# Mutating a minibinder against a bacterial isomerase-domain protein

The target was a bacterial mycothiol-dependent maleylpyruvate isomerase metal-binding domain-containing protein.

Target sequence: MKDRKNAVLAAIDDNWRQFRNSLDKLVSEDMSKPGVLGDQSVTDIVGHITSWEWELVTSLDRGAIEPVGNVDQFNEREKERKSETEPRKIVEDMDQVHRSLRDQLAKAPSAYFEPFDPFRELIDSSTVLHYQEHGSEIRIWAAKNSHSPSNP

Starting binder: MLTEEEKKEIVEKYKKYYDQWENTDDEEVKERAEAEMRKLRYRAFGPGNVQKFLAKTAEELEEILNQ

Backbone model:
């Protein structure tokens, strides 16, 4: 029987792959177009996921979760901090942070993967649930707004 | 931005899944109930708040939502 940690890691890897695929289908000029989620672009969403994955990385490294304070203010500060970063760099940072996260998750105690553990909540909300929610938003937007071979 | 109707729906669904989770010996049913509860907590609190508003039971979830 697979332990719970391995099952959670497999779900993270699978949902990450699906999310990454939603980005790989976009041309670079689509990445900065607003309106994917409210006024947010794909680049904004990528940066948002990356910020939360980084919070998880640092929490895992510390062995403790420090709340970010007001979540809306944190999200706004992070968006502003990244606002002048080129979309290519935003995606490169995402890939780098996710690799760091995956390394940290592999080392993390199995207890962090039990249901109702505070780390399990942060893991799920920063990974699988994030990828599913925003991947769906990106794919829906892309179907309406990006060029494809089947769209004369 | 949950409406009062959405809060009520979340709590009612959570009560159902928590009951399933608590009273089953079937591992697949238990895992499915756990996953549904995680989705409901995520919908209720969002990613940044789940570590602040730890809820296990439906009563705990309802109490937090009504603050």
């Amino acid at each position: 029987m697979k332990d719970r940690k391995n099952a959670v890691l497999a779900a993270i890897d699978d949902n990450w792959r699906q999310f990454r695929n939603s980005l790989d289908k976009l041309v670079s000029e689509d990445m900065s177009k607003p309106g994917v989620l409210g006024d947010q672009s794909v680049t904004d969403i990528v940066g948002h996921i990356t910020s939360w994955e980084w919070e998880l990385v640092t929490s895992l490294d510390r062995g403790a979760i420090e709340p970010v304070g007001n979540v809306d203010q944190f999200n706004e500060r992070e968006k502003e901090r990244k606002s002048e970063t080129e979309p290519r760099k935003i995606v490169e940072d995402m890939d780098q942070v996710h690799r760091s996260l995956r390394d940290q998750l592999a080392k993390a105690p199995s207890a962090y993967f039990e249901p109702f553990d505070p780390f399990r909540e942060l893991i799920d909300s920063s990974t699988v649930l994030h990828y599913q929610e925003h991947g769906s938003e990106i794919r829906i937007w892309a179907a309406k707004n990006s060029h494809s071979p089947s769209n004369p | 931005m949950l409406t009062e109707e959405e809060k009520k729906e979340i709590v009612e669904k959570y009560k159902k899944y928590y009951d399933q989770w608590e009273n089953t010996d079937d591992e697949e049913v238990k895992e499915r109930a756990e996953a549904e509860m995680r989705k409901l907590r995520y919908r209720a609190f969002g990613p940044g708040n789940v570590q602040k508003f730890l809820a296990k039971t439906a009563e705990e979830l309802e109490e937090i939502l009504n603050q």

All structures and binding outcomes here were predicted by computer, and none was measured.

## 1. Lys52Ser

The binder's loop residue Lys52 had no lasting target contact. The predicted verdict on Lys52Ser was improved binding, and it was kept. Serine hydrogen-bonded to target Glu121, while binder Val50 and Phe53 gained nonpolar contacts. A shorter side chain may have let the loop settle closer.

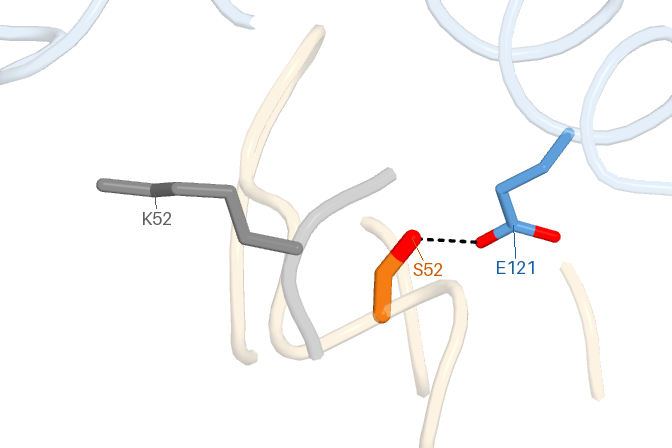
Lys52Ser beside target Glu121, with the old binder laid onto the new pose (old side chain gray, new orange, target blue). Each close-up shows one of several predicted models, with close polar atoms joined by dashes; the text goes by what most predictions agree on, which may be fewer bonds.

## 2. Tyr42His

Tyr42, in the binder's second helix, lay against target Ser125 and Leu129 and hydrogen-bonded to Glu133. Tyr42His was a large predicted loss for binding. Histidine hydrogen-bonded to Ser125 and Glu133 but no longer packed against the latter, so the smaller ring perhaps filled this site poorly in this pose.

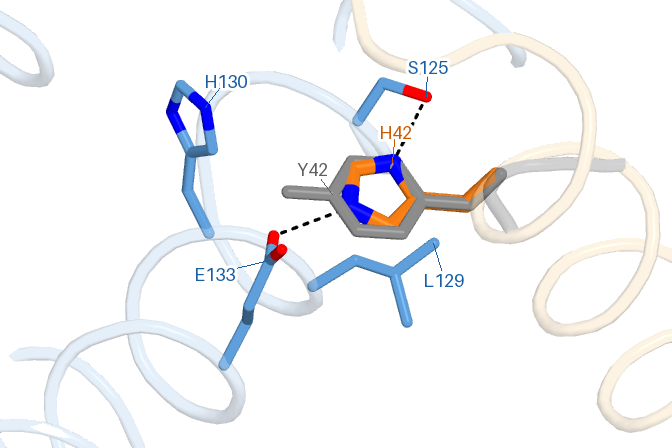
Tyr42His with target Ser125, Leu129, His130 and Glu133.

## 3. Phe53Tyr/Leu54Tyr

In the binder's loop, Phe53 touched target Ile65, Pro118 and Glu121, while Leu54 had no steady partner. After both became tyrosine, the binder was predicted to hold on more tightly than the best design so far, and both were carried forward. Tyr53 added target Leu122 and Tyr54 reached Pro118, suggesting fuller coverage of a largely nonpolar patch.

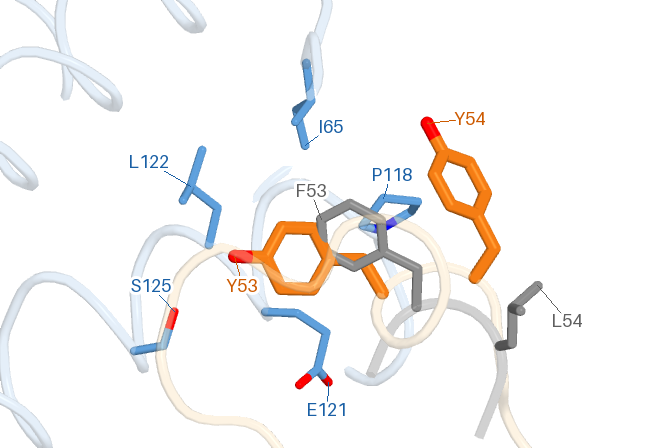
Phe53Tyr/Leu54Tyr with target Ile65, Pro118, Glu121 and Leu122.

## 4. Tyr18Arg/Pro47Ser

Tyr18, in the binder's first helix, rested on target Phe116, and its loop residue Pro47 on target Trp52 and Ser125. According to the model, this pair likely diminished binding greatly. Arg18 only grazed Phe116, and Ser47 lost Trp52 despite hydrogen-bonding to the Ser125 backbone. Losing either aromatic contact could have been responsible.

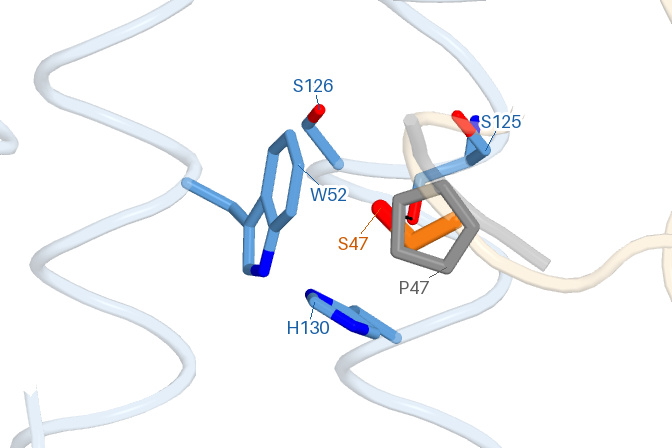
Pro47Ser with target Trp52, Ser125, Ser126 and His130.

## 5. Arg32Lys/Ser52Ile

Neither Arg32 in the binder's second helix nor, by now, Ser52 held a steady target contact. The computed verdict on Arg32Lys/Ser52Ile was much worse binding. The new residues made no lasting contact either. Binder Tyr18 lost target Phe116 and binder Val50 lost Ile65, but the cause remained unclear.

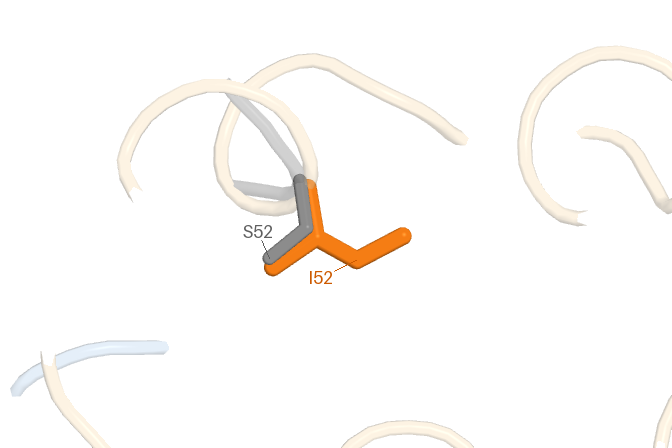
Ser52Ile, with no target residue close enough to draw.

## 6. Pro47Ser/Gly48Lys

Binder Pro47 sat against target Trp52 and Ser125, and its neighbor Gly48 brushed Trp52 and Val71. Mutating both was a large loss for modelled binding. The pose shifted, Ser47 had no stable partner, and Lys48 only skimmed Val71. The loop's shape may have depended on rigid proline, flexible glycine or both.

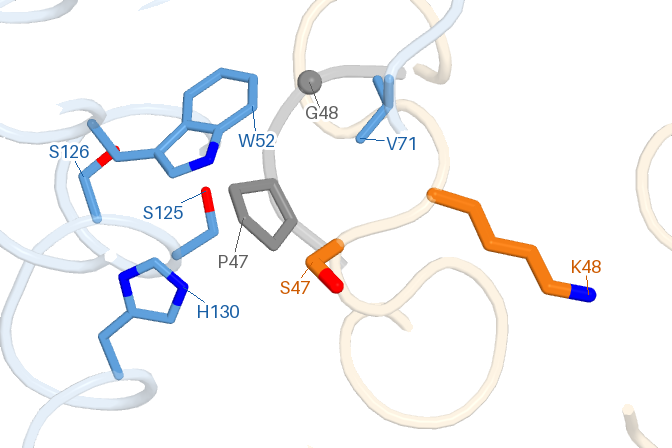
Pro47Ser/Gly48Lys with target Trp52, Val71, Ser125 and His130.

## 7. Lys15Arg

Lys15, in the binder's first helix, made no sustained target contact. After Lys15Arg, the binder was expected to hold on about as tightly as the best design so far, which stayed unchanged. Arginine found no partner either, consistent with a charge-preserving swap outside the interface.

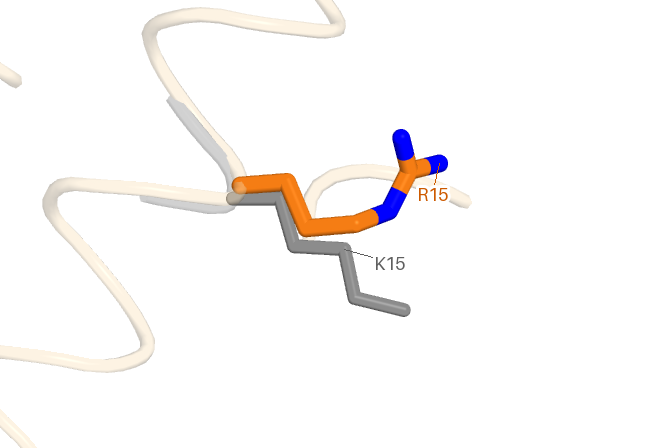
Lys15Arg, with no target residue within drawing range.

## 8. Tyr42His/Lys56Leu

Binder Tyr42 touched target Ser125, Leu129, His130 and Glu133, while Lys56 in the binder's loop leaned on target Phe116. By the model's account, this pair likely enhanced binding, and both mutations were kept.

His42 hydrogen-bonded to Ser125 and Glu133, and Leu56 let go of Phe116. The pose shifted, giving binder Asn49 a hydrogen bond to the target's Val68 backbone, while binder Glu31 replaced Glu34 in a salt bridge with target Arg4. Tyr42His alone had made the same local contacts and fared badly, so its value apparently depended on context, whether Leu56, the added tyrosines or the new pose.

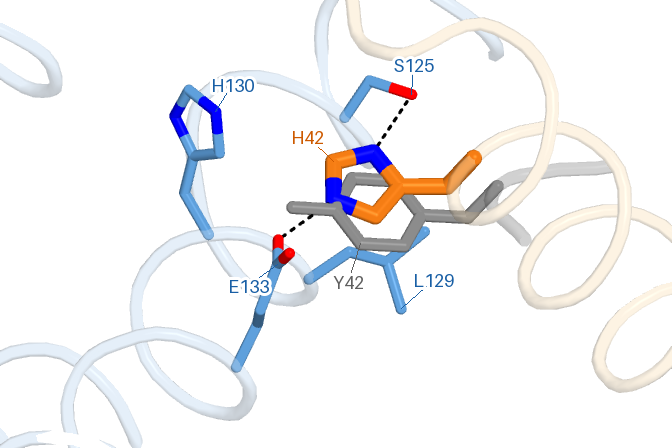
Tyr42His with target Ser125, Leu129, His130 and Glu133.

## 9. Met37Trp/Asn49Gln

Met37, in the binder's second helix, touched target Phe116, and binder Asn49 hydrogen-bonded to the backbone of target Val68 and Gly69. For this mutant, the predicted verdict was sharply worsened binding. Trp37 still met Phe116, but Gln49 lost both hydrogen bonds. Its extra methylene probably misplaced the amide, although tryptophan's bulk may also have mattered.

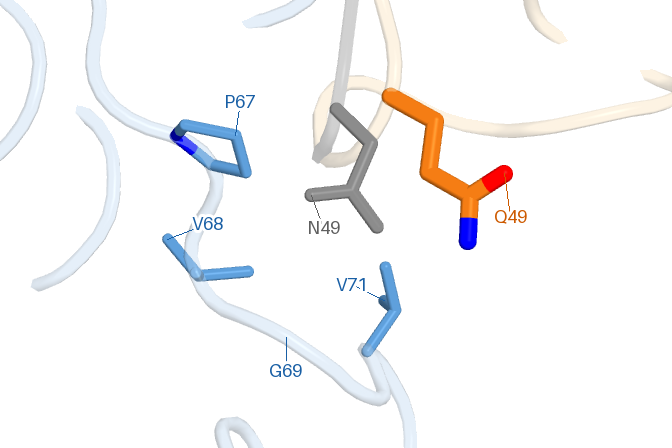
Asn49Gln with target Pro67, Val68, Gly69 and Val71.

## 10. Arg38Gln/Arg41Gly

From the binder's second helix, Arg38 and Arg41 formed salt bridges with target Asp124 and Glu121, respectively. Replacing both was a severe loss for predicted binding. The mutant could not be placed reliably, leaving its contacts unknown. Removing the positive charges plausibly hurt, and glycine may also have weakened the helix.

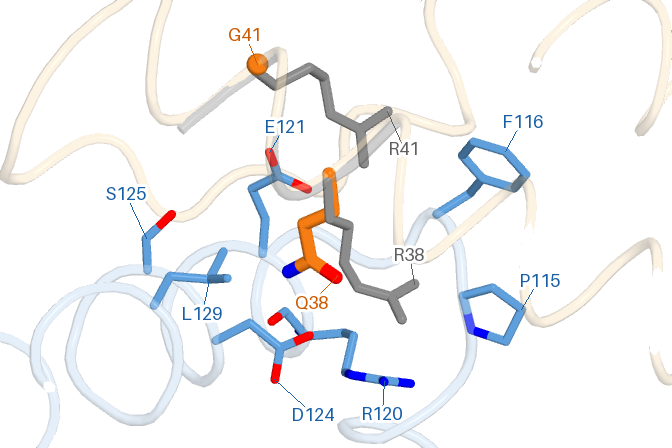
Arg38Gln/Arg41Gly laid onto the earlier pose, near target Arg120, Glu121 and Asp124.

## 11. Val50His

The binder's loop residue Val50 nestled among target Ile65, Pro118, Glu121 and Leu122. After Val50His, the modelled grip was far looser than in the best design so far. Histidine reached target Ser125 but lost Ile65 and Pro118, and binder Asn49 lost its bond to Val68. This mostly nonpolar site seemed ill suited to a larger, polar ring.

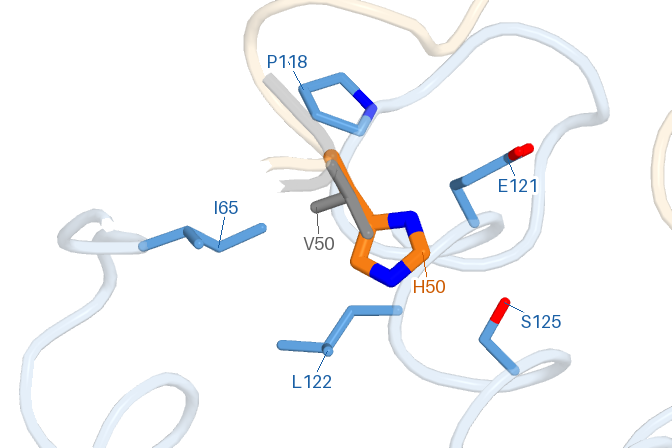
Val50His with target Ile65, Pro118, Glu121, Leu122 and Ser125.

## 12. Tyr54Leu

Binder Tyr54 now spanned target Phe116, Asp117, Pro118 and Glu121. The model indicated that returning to leucine likely diminished binding. Leu54 kept all but Asp117, while binder Met37, Arg41 and Gln51 each lost packing. This single mutation suggested that tyrosine's broad ring contributed in its own right.

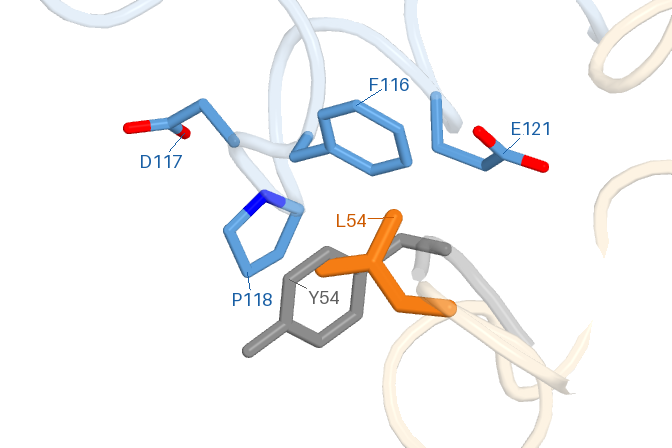
Tyr54Leu with target Phe116, Asp117, Pro118 and Glu121.

## 13. Glu34Val/Tyr54Ser

Glu34, in the binder's second helix, lay on target Pro115 and Phe116, and binder Tyr54 covered the patch around Pro118. The computed verdict on the pair was much poorer binding. Val34 retained both partners, whereas Ser54 hydrogen-bonded to the Phe116 backbone but lost Asp117 and Pro118. That bond may not have compensated for the missing ring, though valine's effect was not isolated.

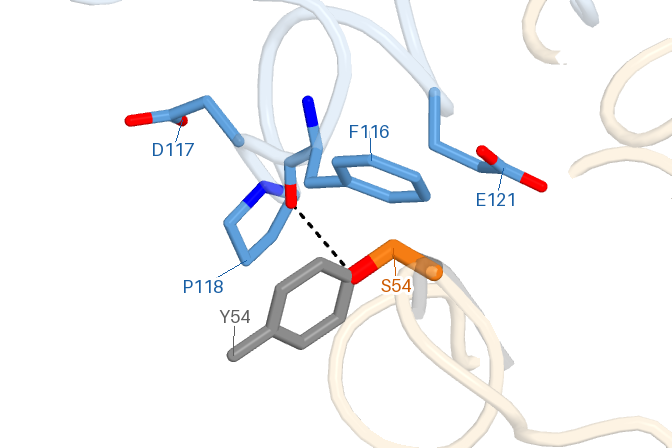
Tyr54Ser with target Phe116, Asp117, Pro118 and Glu121.

## 14. Pro47Leu/Asn49Ala

Binder Pro47 contacted target Trp52, Ser125 and His130, while binder Asn49 held the target backbone at Val68 and Gly69. Pro47Leu/Asn49Ala was a major predicted loss. Leucine kept proline's partners, but alanine gave up the hydrogen bonds and touched target Glu121 instead. The missing amide, a less rigid loop or both could explain this.

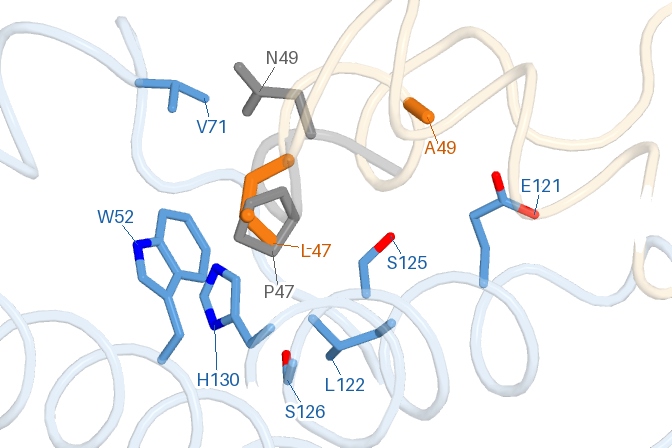
Pro47Leu/Asn49Ala with target Trp52, Glu121, Ser125 and His130.

## 15. Pro47Arg/Ala55Leu

In the binder's loop, Pro47 met target Trp52, Ser125 and His130, and Ala55 met target Phe116. After these mutations, the binder was predicted to hold on much more loosely than the best design so far. No trustworthy pose emerged, so crowding by either larger side chain was only a possibility.

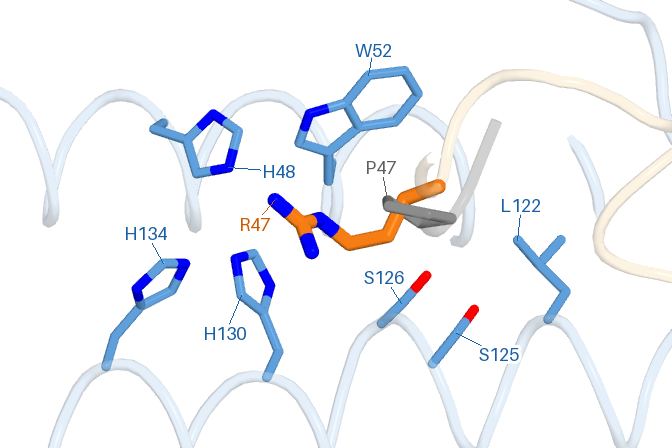
Pro47Arg with target His48, Trp52, Ser125 and His130.

## 16. Met37Arg/Arg38Lys

Binder Met37 rested on target Phe116, and binder Arg38 paired with target Asp124 while lying against the like-charged Arg120. From the model's results, this pair likely weakened binding considerably. Arg37 lost Phe116, and Lys38 kept the salt bridge but stopped packing against Arg120. Preserving that bridge was apparently insufficient when the surrounding packing deteriorated.

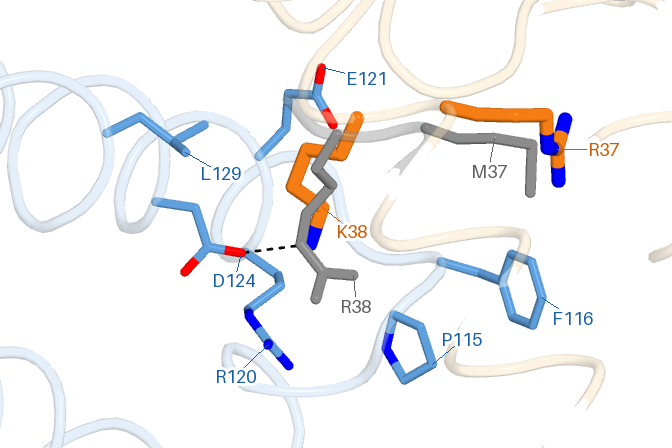
Met37Arg/Arg38Lys with target Phe116, Arg120, Asp124 and Leu129.

## 17. Gly46Glu/Val50Met

In the binder's loop, Gly46 scarcely reached target Ser125, while Val50 fitted among target Ile65, Pro118, Glu121 and Leu122. The predicted verdict on Gly46Glu/Val50Met was greatly worsened binding. The complex was too uncertain to read contacts from. Glutamate might have strained the loop, or methionine overfilled valine's site.

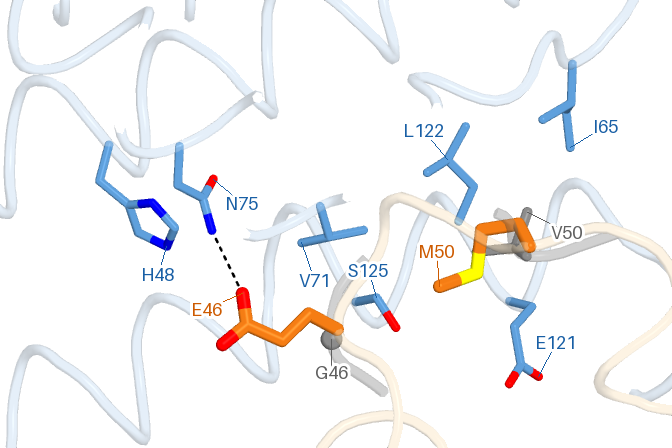
Gly46Glu/Val50Met with target Ile65, Glu121, Leu122 and Ser125.

## What the predictions favored

The best design was mutant 8, carrying Tyr42His/Lys52Ser/Phe53Tyr/Leu54Tyr/Lys56Leu. It had a confidently modelled interface and was predicted to bind far better than the starting binder.

Final binder: MLTEEEKKEIVEKYKKYYDQWENTDDEEVKERAEAEMRKLRHRAFGPGNVQSYYALTAEELEEILNQ

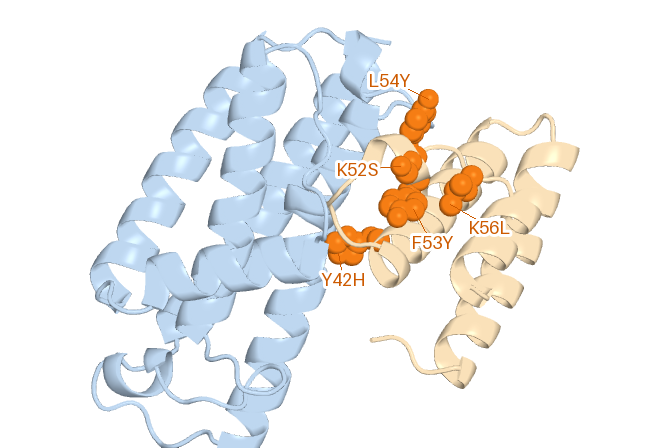
The final complex, with the target pale blue, the binder pale orange and side chains that differ from the start as orange spheres.

On the binder's helices, the predictions favored arginines at 38 and 41 facing target Asp124 and Glu121, and nonpolar Met37 joining the untested Trp21 against target Phe116. Position 42 offered a hydrogen-bonding ring to target Glu133, with histidine favored only alongside other changes.

In the binder's loop, they favored proline at 47 against target Trp52, asparagine at 49 for backbone hydrogen bonds, compact valine at 50 between target Ile65 and Leu122, and tyrosine at 54 across target Asp117 and Pro118. Small Ser52 was preferred to lysine, although it ended without a steady contact.

The predictions argued against shrinking binder residue 54 or putting a bulky polar ring at 50. Mutants that removed the arginines, put a charge at 37, or replaced Asn49, Pro47 or its flanking glycines also fared poorly, though those changes were only tried in pairs.